Q: The target is a Knr4/Smi1-like domain-containing protein from Actinomycetes.

Target sequence: MTDDEIIAACLRVARERQAPPPAPPEAVAEAERVIGFAFPVLLRRLYTEVSDGGFGPADGVPPLGTGSGRELLTVPYEHGPDPTGTVPAGVVPLYDLGCTMWWMVDFRDPDGAMWYNAEGDCQPEGITLAQWLAGVLDGEPGPA

Starting minibinder: MTMAEVYKYSREKLESMSAKDLLDLMADAAESAEEAKTYQDHRFYIMFAFTVRKVLVEKLEKQ

Predicted structure:
Amino acid sequence: MTDDEIIAACLRVARERQAPPPAPPEAVAEAERVIGFAFPVLLRRLYTEVSDGGFGPADGVPPLGTGSGRELLTVPYEHGPDPTGTVPAGVVPLYDLGCTMWWMVDFRDPDGAMWYNAEGDCQPEGITLAQWLAGVLDGEPGPA
Amino acid sequence: MTMAEVYKYSREKLESMSAKDLLDLMADAAESAEEAKTYQDHRFYIMFAFTVRKVLVEKLEKQ
Repeated sequence: MTDDEIIAACLRVARERQAPPPAPPEAVAEAERVIGFAFPVLLRRLYTEVSDGGFGPADGVPPLGTGSGRELLTVPYEHGPDPTGTVPAGVVPLYDLGCTMWWMVDFRDPDGAMWYNAEGDCQPEGITLAQWLAGVLDGEPGPA
Repeated sequence: MTMAEVYKYSREKLESMSAKDLLDLMADAAESAEEAKTYQDHRFYIMFAFTVRKVLVEKLEKQ
């Protein structure tokens, strides 16, 4: 799927789930300041064109703003990157599986390389955010 | 999930599942690991989630 196709798919899902309105550009700018890295291209579009969090599989990814009551995407970076270096600076938790297991996205990569963390074992997976979303979205109609 | 349920997921079965169902299975394993009463059971579910993740990534790489 192209980025545009992923955005369109996520918009259809967002309407069905009554996801929050998209984030304003200033919310993205503030999140970039806290994280210390610019958003990957597709991820920025998802937040600004689809919804402020709640896109993606199941309960969706964390928001940038406080309106939902959910913990923000930026919370792990409120005091800077992981000082132990176990999670490289710029690798940001994106999808919470529970039990300290996370799919993460690497902001150092404009294409948004996906990482996985379980109990401090944090490794890149060799797939992009686009590949991850294209594969894990539910109820998505196939190509026309 | 029970351990008996986990043993029903052969490698062939996992490879036949959709990426979405594999992701959901990872979440089920995470829930079971969180609820585990012994360290051995906790590690069992963590290692199962690790196995499912590898299959999921392989599937996504082929798309």

A: All structures and binding outcomes here are computational predictions, and none has been measured.

Q: What does the binder replacement Ala27Leu do? This helix 3 alanine only grazes the target's Leu97.

A: The variant comes out far behind the starting design in the prediction, with no reliable bound arrangement. A branched hydrophobic side chain may fit poorly here.

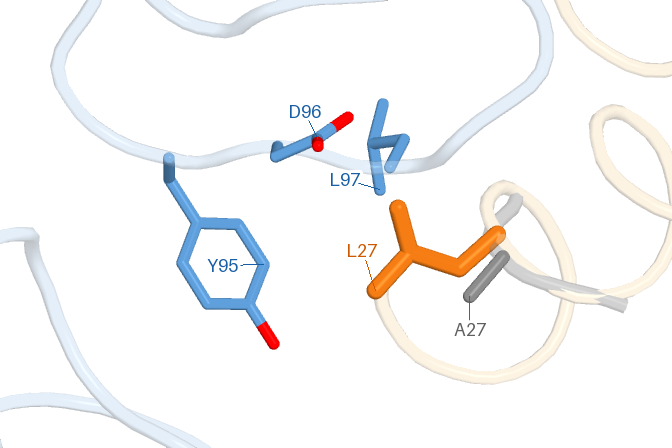
Ala27Leu is overlaid on the starting pose near target Tyr95, Asp96 and Leu97, with the old side chain gray, the new one orange and target residues blue. In every panel, a dashed line is a polar contact in that particular model; some don't hold up in repeat predictions, and the text doesn't count them.

Q: What about Ala27Ser with Ala30Arg? Binder Ala30, one turn along, rests against target Leu97 and Gly98.

A: The pair falls far behind, and its placement is uncertain. Arginine may be too large to sit against target Gly98, though either replacement could be responsible.

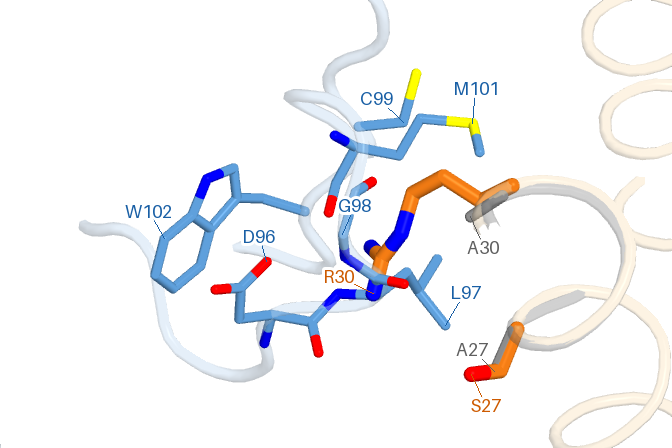
Ala27Ser and Ala30Arg are overlaid on the starting pose near target Leu97 and Gly98.

Q: On binder helix 4, His42 hydrogen-bonds to target Glu119, and Ile46 touches target Met101 and Glu119. How do His42Arg and Ile46Thr fare?

A: The prediction puts them far behind, without a dependable complex. Arginine could in principle pair with glutamate, but the smaller, polar threonine may cover target Met101 poorly.

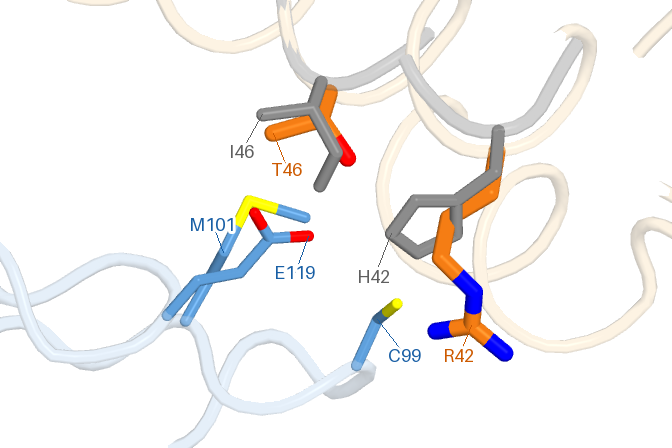
His42Arg and Ile46Thr appear with target Met101 and Glu119.

Q: Back beside target Leu97, what happens with Ala27Tyr?

A: It also lands far behind, with no convincing docking. The rigid ring may be as hard to accommodate as leucine's branch.

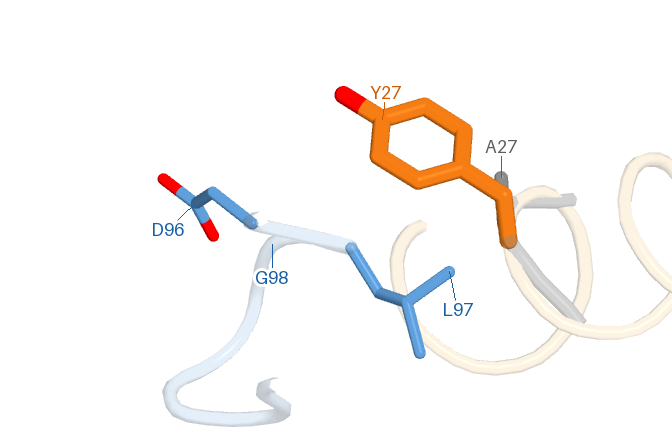
Ala27Tyr is superimposed on the starting pose beside target Asp96 and Leu97.

Q: And Ala33Ile with Glu34Trp? On helix 3, the alanine brushes target Cys99 and the glutamate leans against it.

A: This variant trails by a wide margin and has no well-defined position. Added bulk around that target loop is a possible cause.

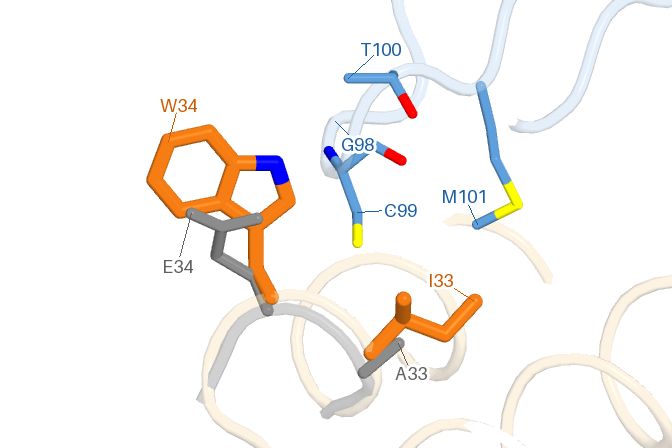
Ala33Ile and Glu34Trp are overlaid on the starting pose around target Cys99.

Q: How about Ala30Met, facing target Leu97 and Gly98, together with His42Trp, facing target Glu119?

A: They come out far behind, leaving no trustworthy contacts. Crowding at binder position 30 and loss of the histidine's hydrogen bond are both plausible.

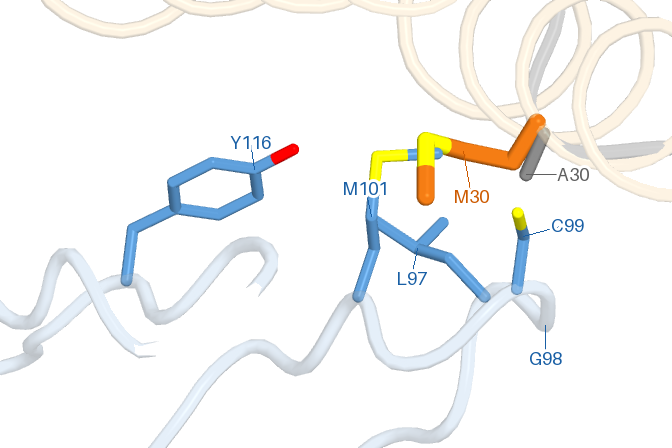
Ala30Met is superimposed on the starting pose near target Leu97 and Gly98.

Q: What does Glu34Leu do alone at the contact with target Cys99?

A: It drops far behind in the prediction, with no settled binding mode. Since the tryptophan variant also suffers, this position may prefer a polar or charged side chain.

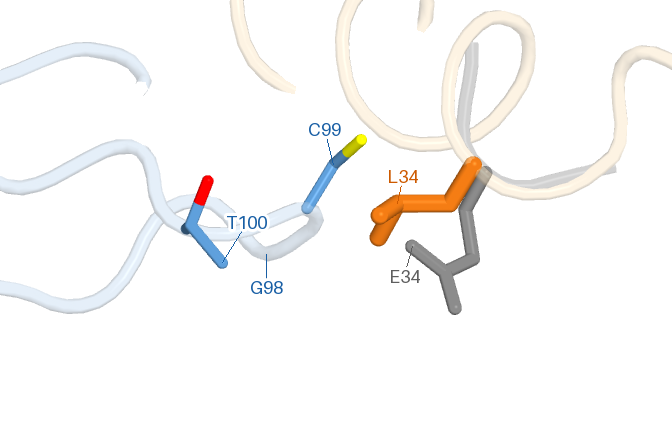
Glu34Leu is overlaid on the starting pose beside target Cys99 and Thr100.

Q: What about Met3Pro with Ala27Lys? The methionine, in helix 1, has no lasting target contact, and the alanine just reaches target Leu97.

A: This pair comes out ahead and becomes the current lead. Binder Lys27 forms a salt bridge with target Asp59 and lies against target Tyr95 and Leu97. Binder Leu23 gains target Trp132, while binder Lys20 loses its packing and salt bridge with target Asp138.

Unlike leucine or tyrosine, lysine offers a slender, flexible chain with a positive tip, which probably suits this acidic neighborhood. A contribution from the proline cannot be excluded.

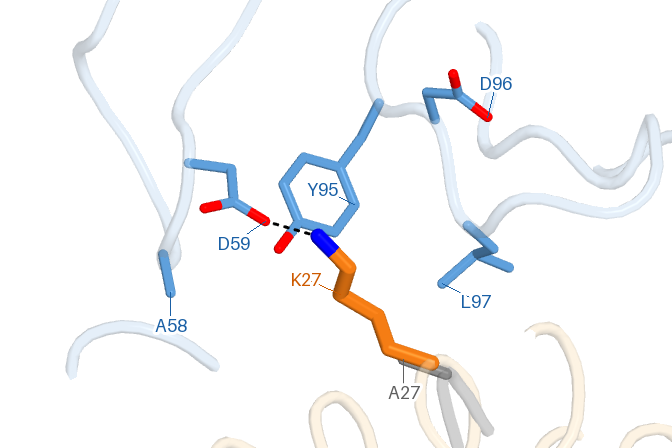
Ala27Lys appears with target Asp59, Tyr95 and Leu97.

Q: From that lead, how do Ala49Glu and Leu60Tyr fare? On helix 4, the alanine meets target Met101, and the leucine meets target Ile127, Trp132 and Gly135.

A: They finish far behind, with no credible placement. A charge beside methionine, or a large ring in a snug hydrophobic site, could explain it.

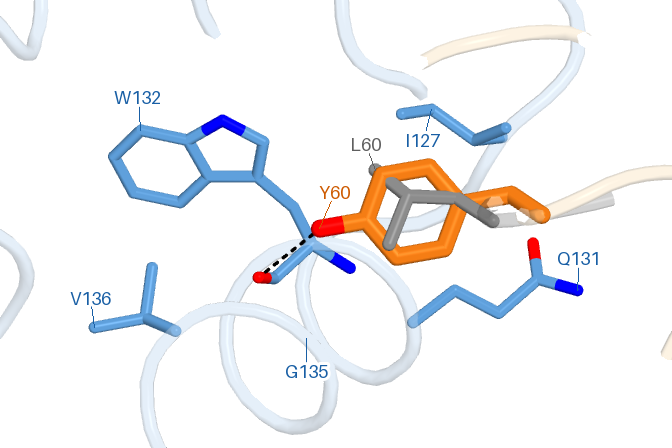
Leu60Tyr is shown with target Ile127, Trp132 and Gly135.

Q: And Glu34Phe with Arg53Val? The glutamate touches target Cys99, while the helix 4 arginine lies along target Trp103 and Tyr116 and pairs with target Glu125.

A: The prediction leaves this variant far behind and cannot place it reliably. Valine lacks arginine's reach and charge, and binder position 34 again turns hydrophobic, so both may hurt.

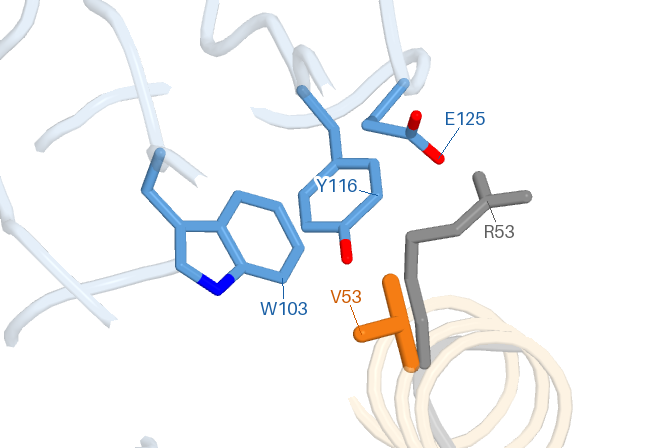
Arg53Val is overlaid on the lead's pose near target Trp103, Tyr116 and Glu125.

Q: What does Ile46Met change, where isoleucine contacts target Met101 and Glu119?

A: It comes out about level and is not kept. Methionine retains both contacts, suggesting that a similarly sized hydrophobic residue can serve. Binder Lys27 loses its contact with target Tyr95.

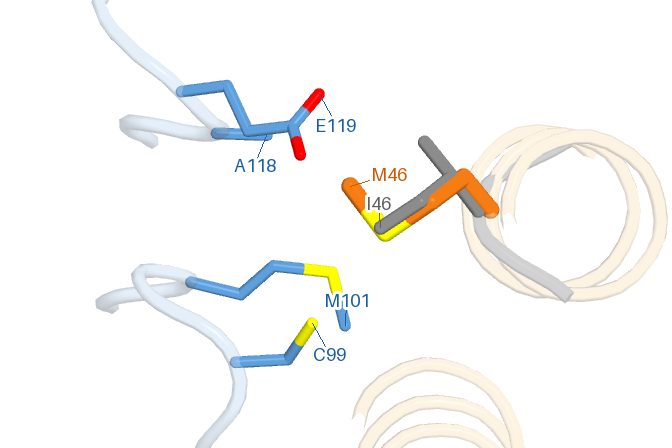
Ile46Met appears beside target Met101 and Glu119.

Q: How about Ala33Met with Phe50Ile? The alanine skims target Cys99, and the helix 4 phenylalanine rests on target Tyr116 and Ala118.

A: The variant comes out behind the current lead. Binder Met33 now presses against target Cys99 and Met101, but binder Ile50 has no stable partner. Binder Ala30 also loses target Leu97, and binder Ile46 loses target Met101. The new packing apparently fails to repay these losses.

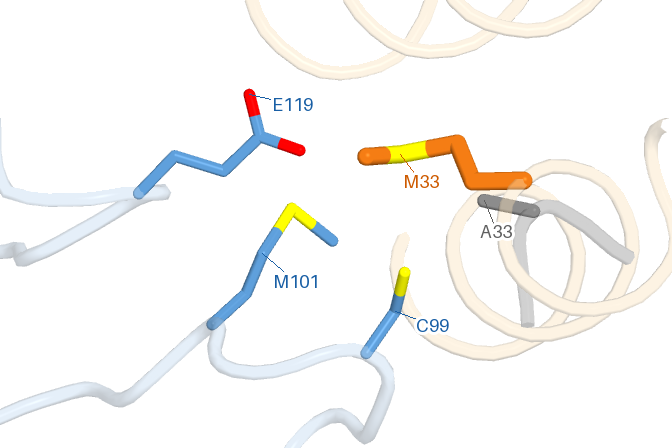
Ala33Met is drawn with target Cys99 and Met101.

Q: What about Arg53Lys with Val57Ile? Both old residues touch target Trp103 and Glu125, with the arginine making the salt bridge and also reaching target Tyr116.

A: Together they come out ahead in the prediction, and both join the current lead. Binder Lys53 preserves the arginine's contacts, including the salt bridge. Binder Ile57 keeps the valine's partners and adds target Ile127, although binder Lys27 loses target Tyr95. Isoleucine's extra carbon may fill out the hydrophobic patch, but neither replacement is assessed alone.

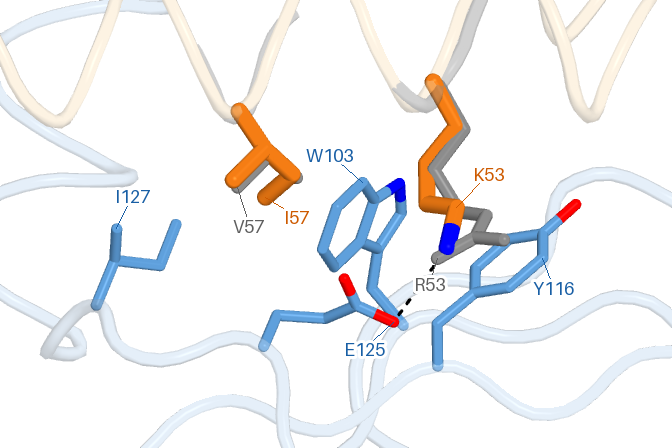
Arg53Lys and Val57Ile appear with target Trp103, Tyr116, Glu125 and Ile127.

Q: And Leu23Tyr with Leu60Met? Binder Leu23, on helix 3, sits among target Pro57, Tyr95, Trp103, Trp132 and Val136. Binder Leu60 meets target Ile127, Trp132 and Gly135.

A: This pair falls far behind. The tyrosine hydrogen-bonds to target Trp132 and gains target Gly135, but gives up target Pro57 and Tyr95. The methionine loses target Gly135. Elsewhere, binder Lys20 loses target Val136, and binder Glu34 gains a hydrogen bond to the backbone of target Cys99. The leucines' close fit seems to matter more than the added hydrogen bonds.

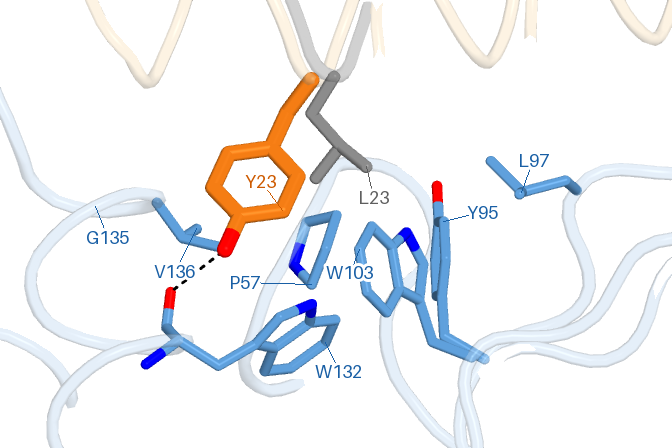
Leu23Tyr is shown among target Pro57, Tyr95, Trp103 and Trp132.

Q: How does Ile46Met fare in the current lead, where isoleucine still touches target Met101 and Glu119?

A: Again the prediction is roughly even. Methionine keeps the same partners with no evident advantage, so isoleucine stays.

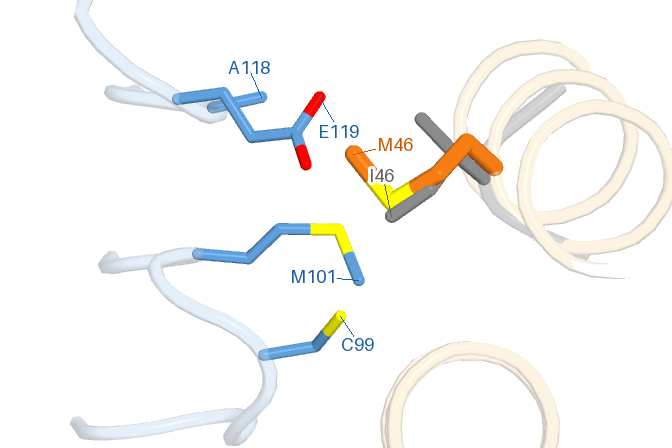
Ile46Met is drawn with target Cys99, Met101, Ala118 and Glu119.

Q: What does Gln40Glu do? This helix 4 glutamine has no persistent target contact.

A: It comes out ahead and is kept. The glutamate makes no lasting contact either, so the contacts do not explain the gain.

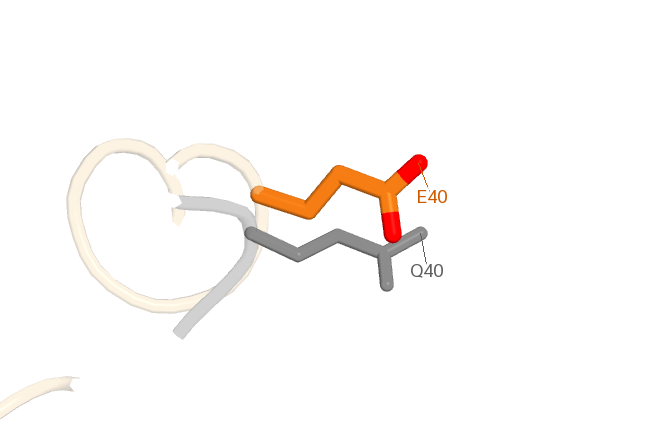
Gln40Glu is shown with no target residue close enough to draw.

Q: Which design is best overall?

A: The one carrying Met3Pro, Ala27Lys, Gln40Glu, Arg53Lys and Val57Ile comes out far ahead of the start, with a confidently predicted interface. In this model, binder Lys27 touches target Leu97 and hydrogen-bonds to the backbone of target Asp96, without the earlier salt bridge.

Final sequence: MTPAEVYKYSREKLESMSAKDLLDLMKDAAESAEEAKTYEDHRFYIMFAFTVKKVLIEKLEKQ

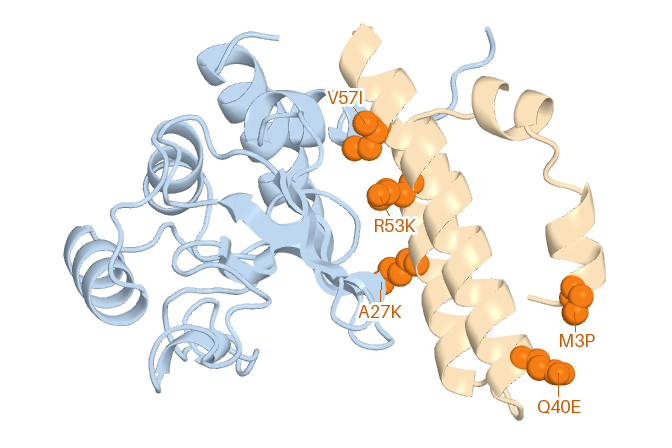
The whole final complex shows the target in pale blue, the binder in pale orange and the side chains that differ from the start as orange spheres.

Q: What does this target want from a binder?

A: The predictions favor hydrophobic side chains on helices 3 and 4. Binder Leu23, Met26, Ile57 and Leu60 cover the patch around target Trp103 and Trp132, while isoleucine or methionine at binder position 46 covers target Met101. Small binder Ala19 and Ala30 sit against target Gly135 and Gly98, respectively.

Around that core, they favor polar partners: binder Lys27 near target Asp96, binder His42 and Arg43 at target Glu119, and a long positive residue at binder position 53 for target Glu125. Glutamate is also preferred at binder positions 34 and 40.

On the binder, they disfavor leucine or tyrosine at 27 and hydrophobic replacements at 34. Bulk at 30, tyrosine at 23 or 60, charge at 49 and smaller side chains at 46 or 50 also look risky, as does valine at 53, though that evidence comes only from paired replacements.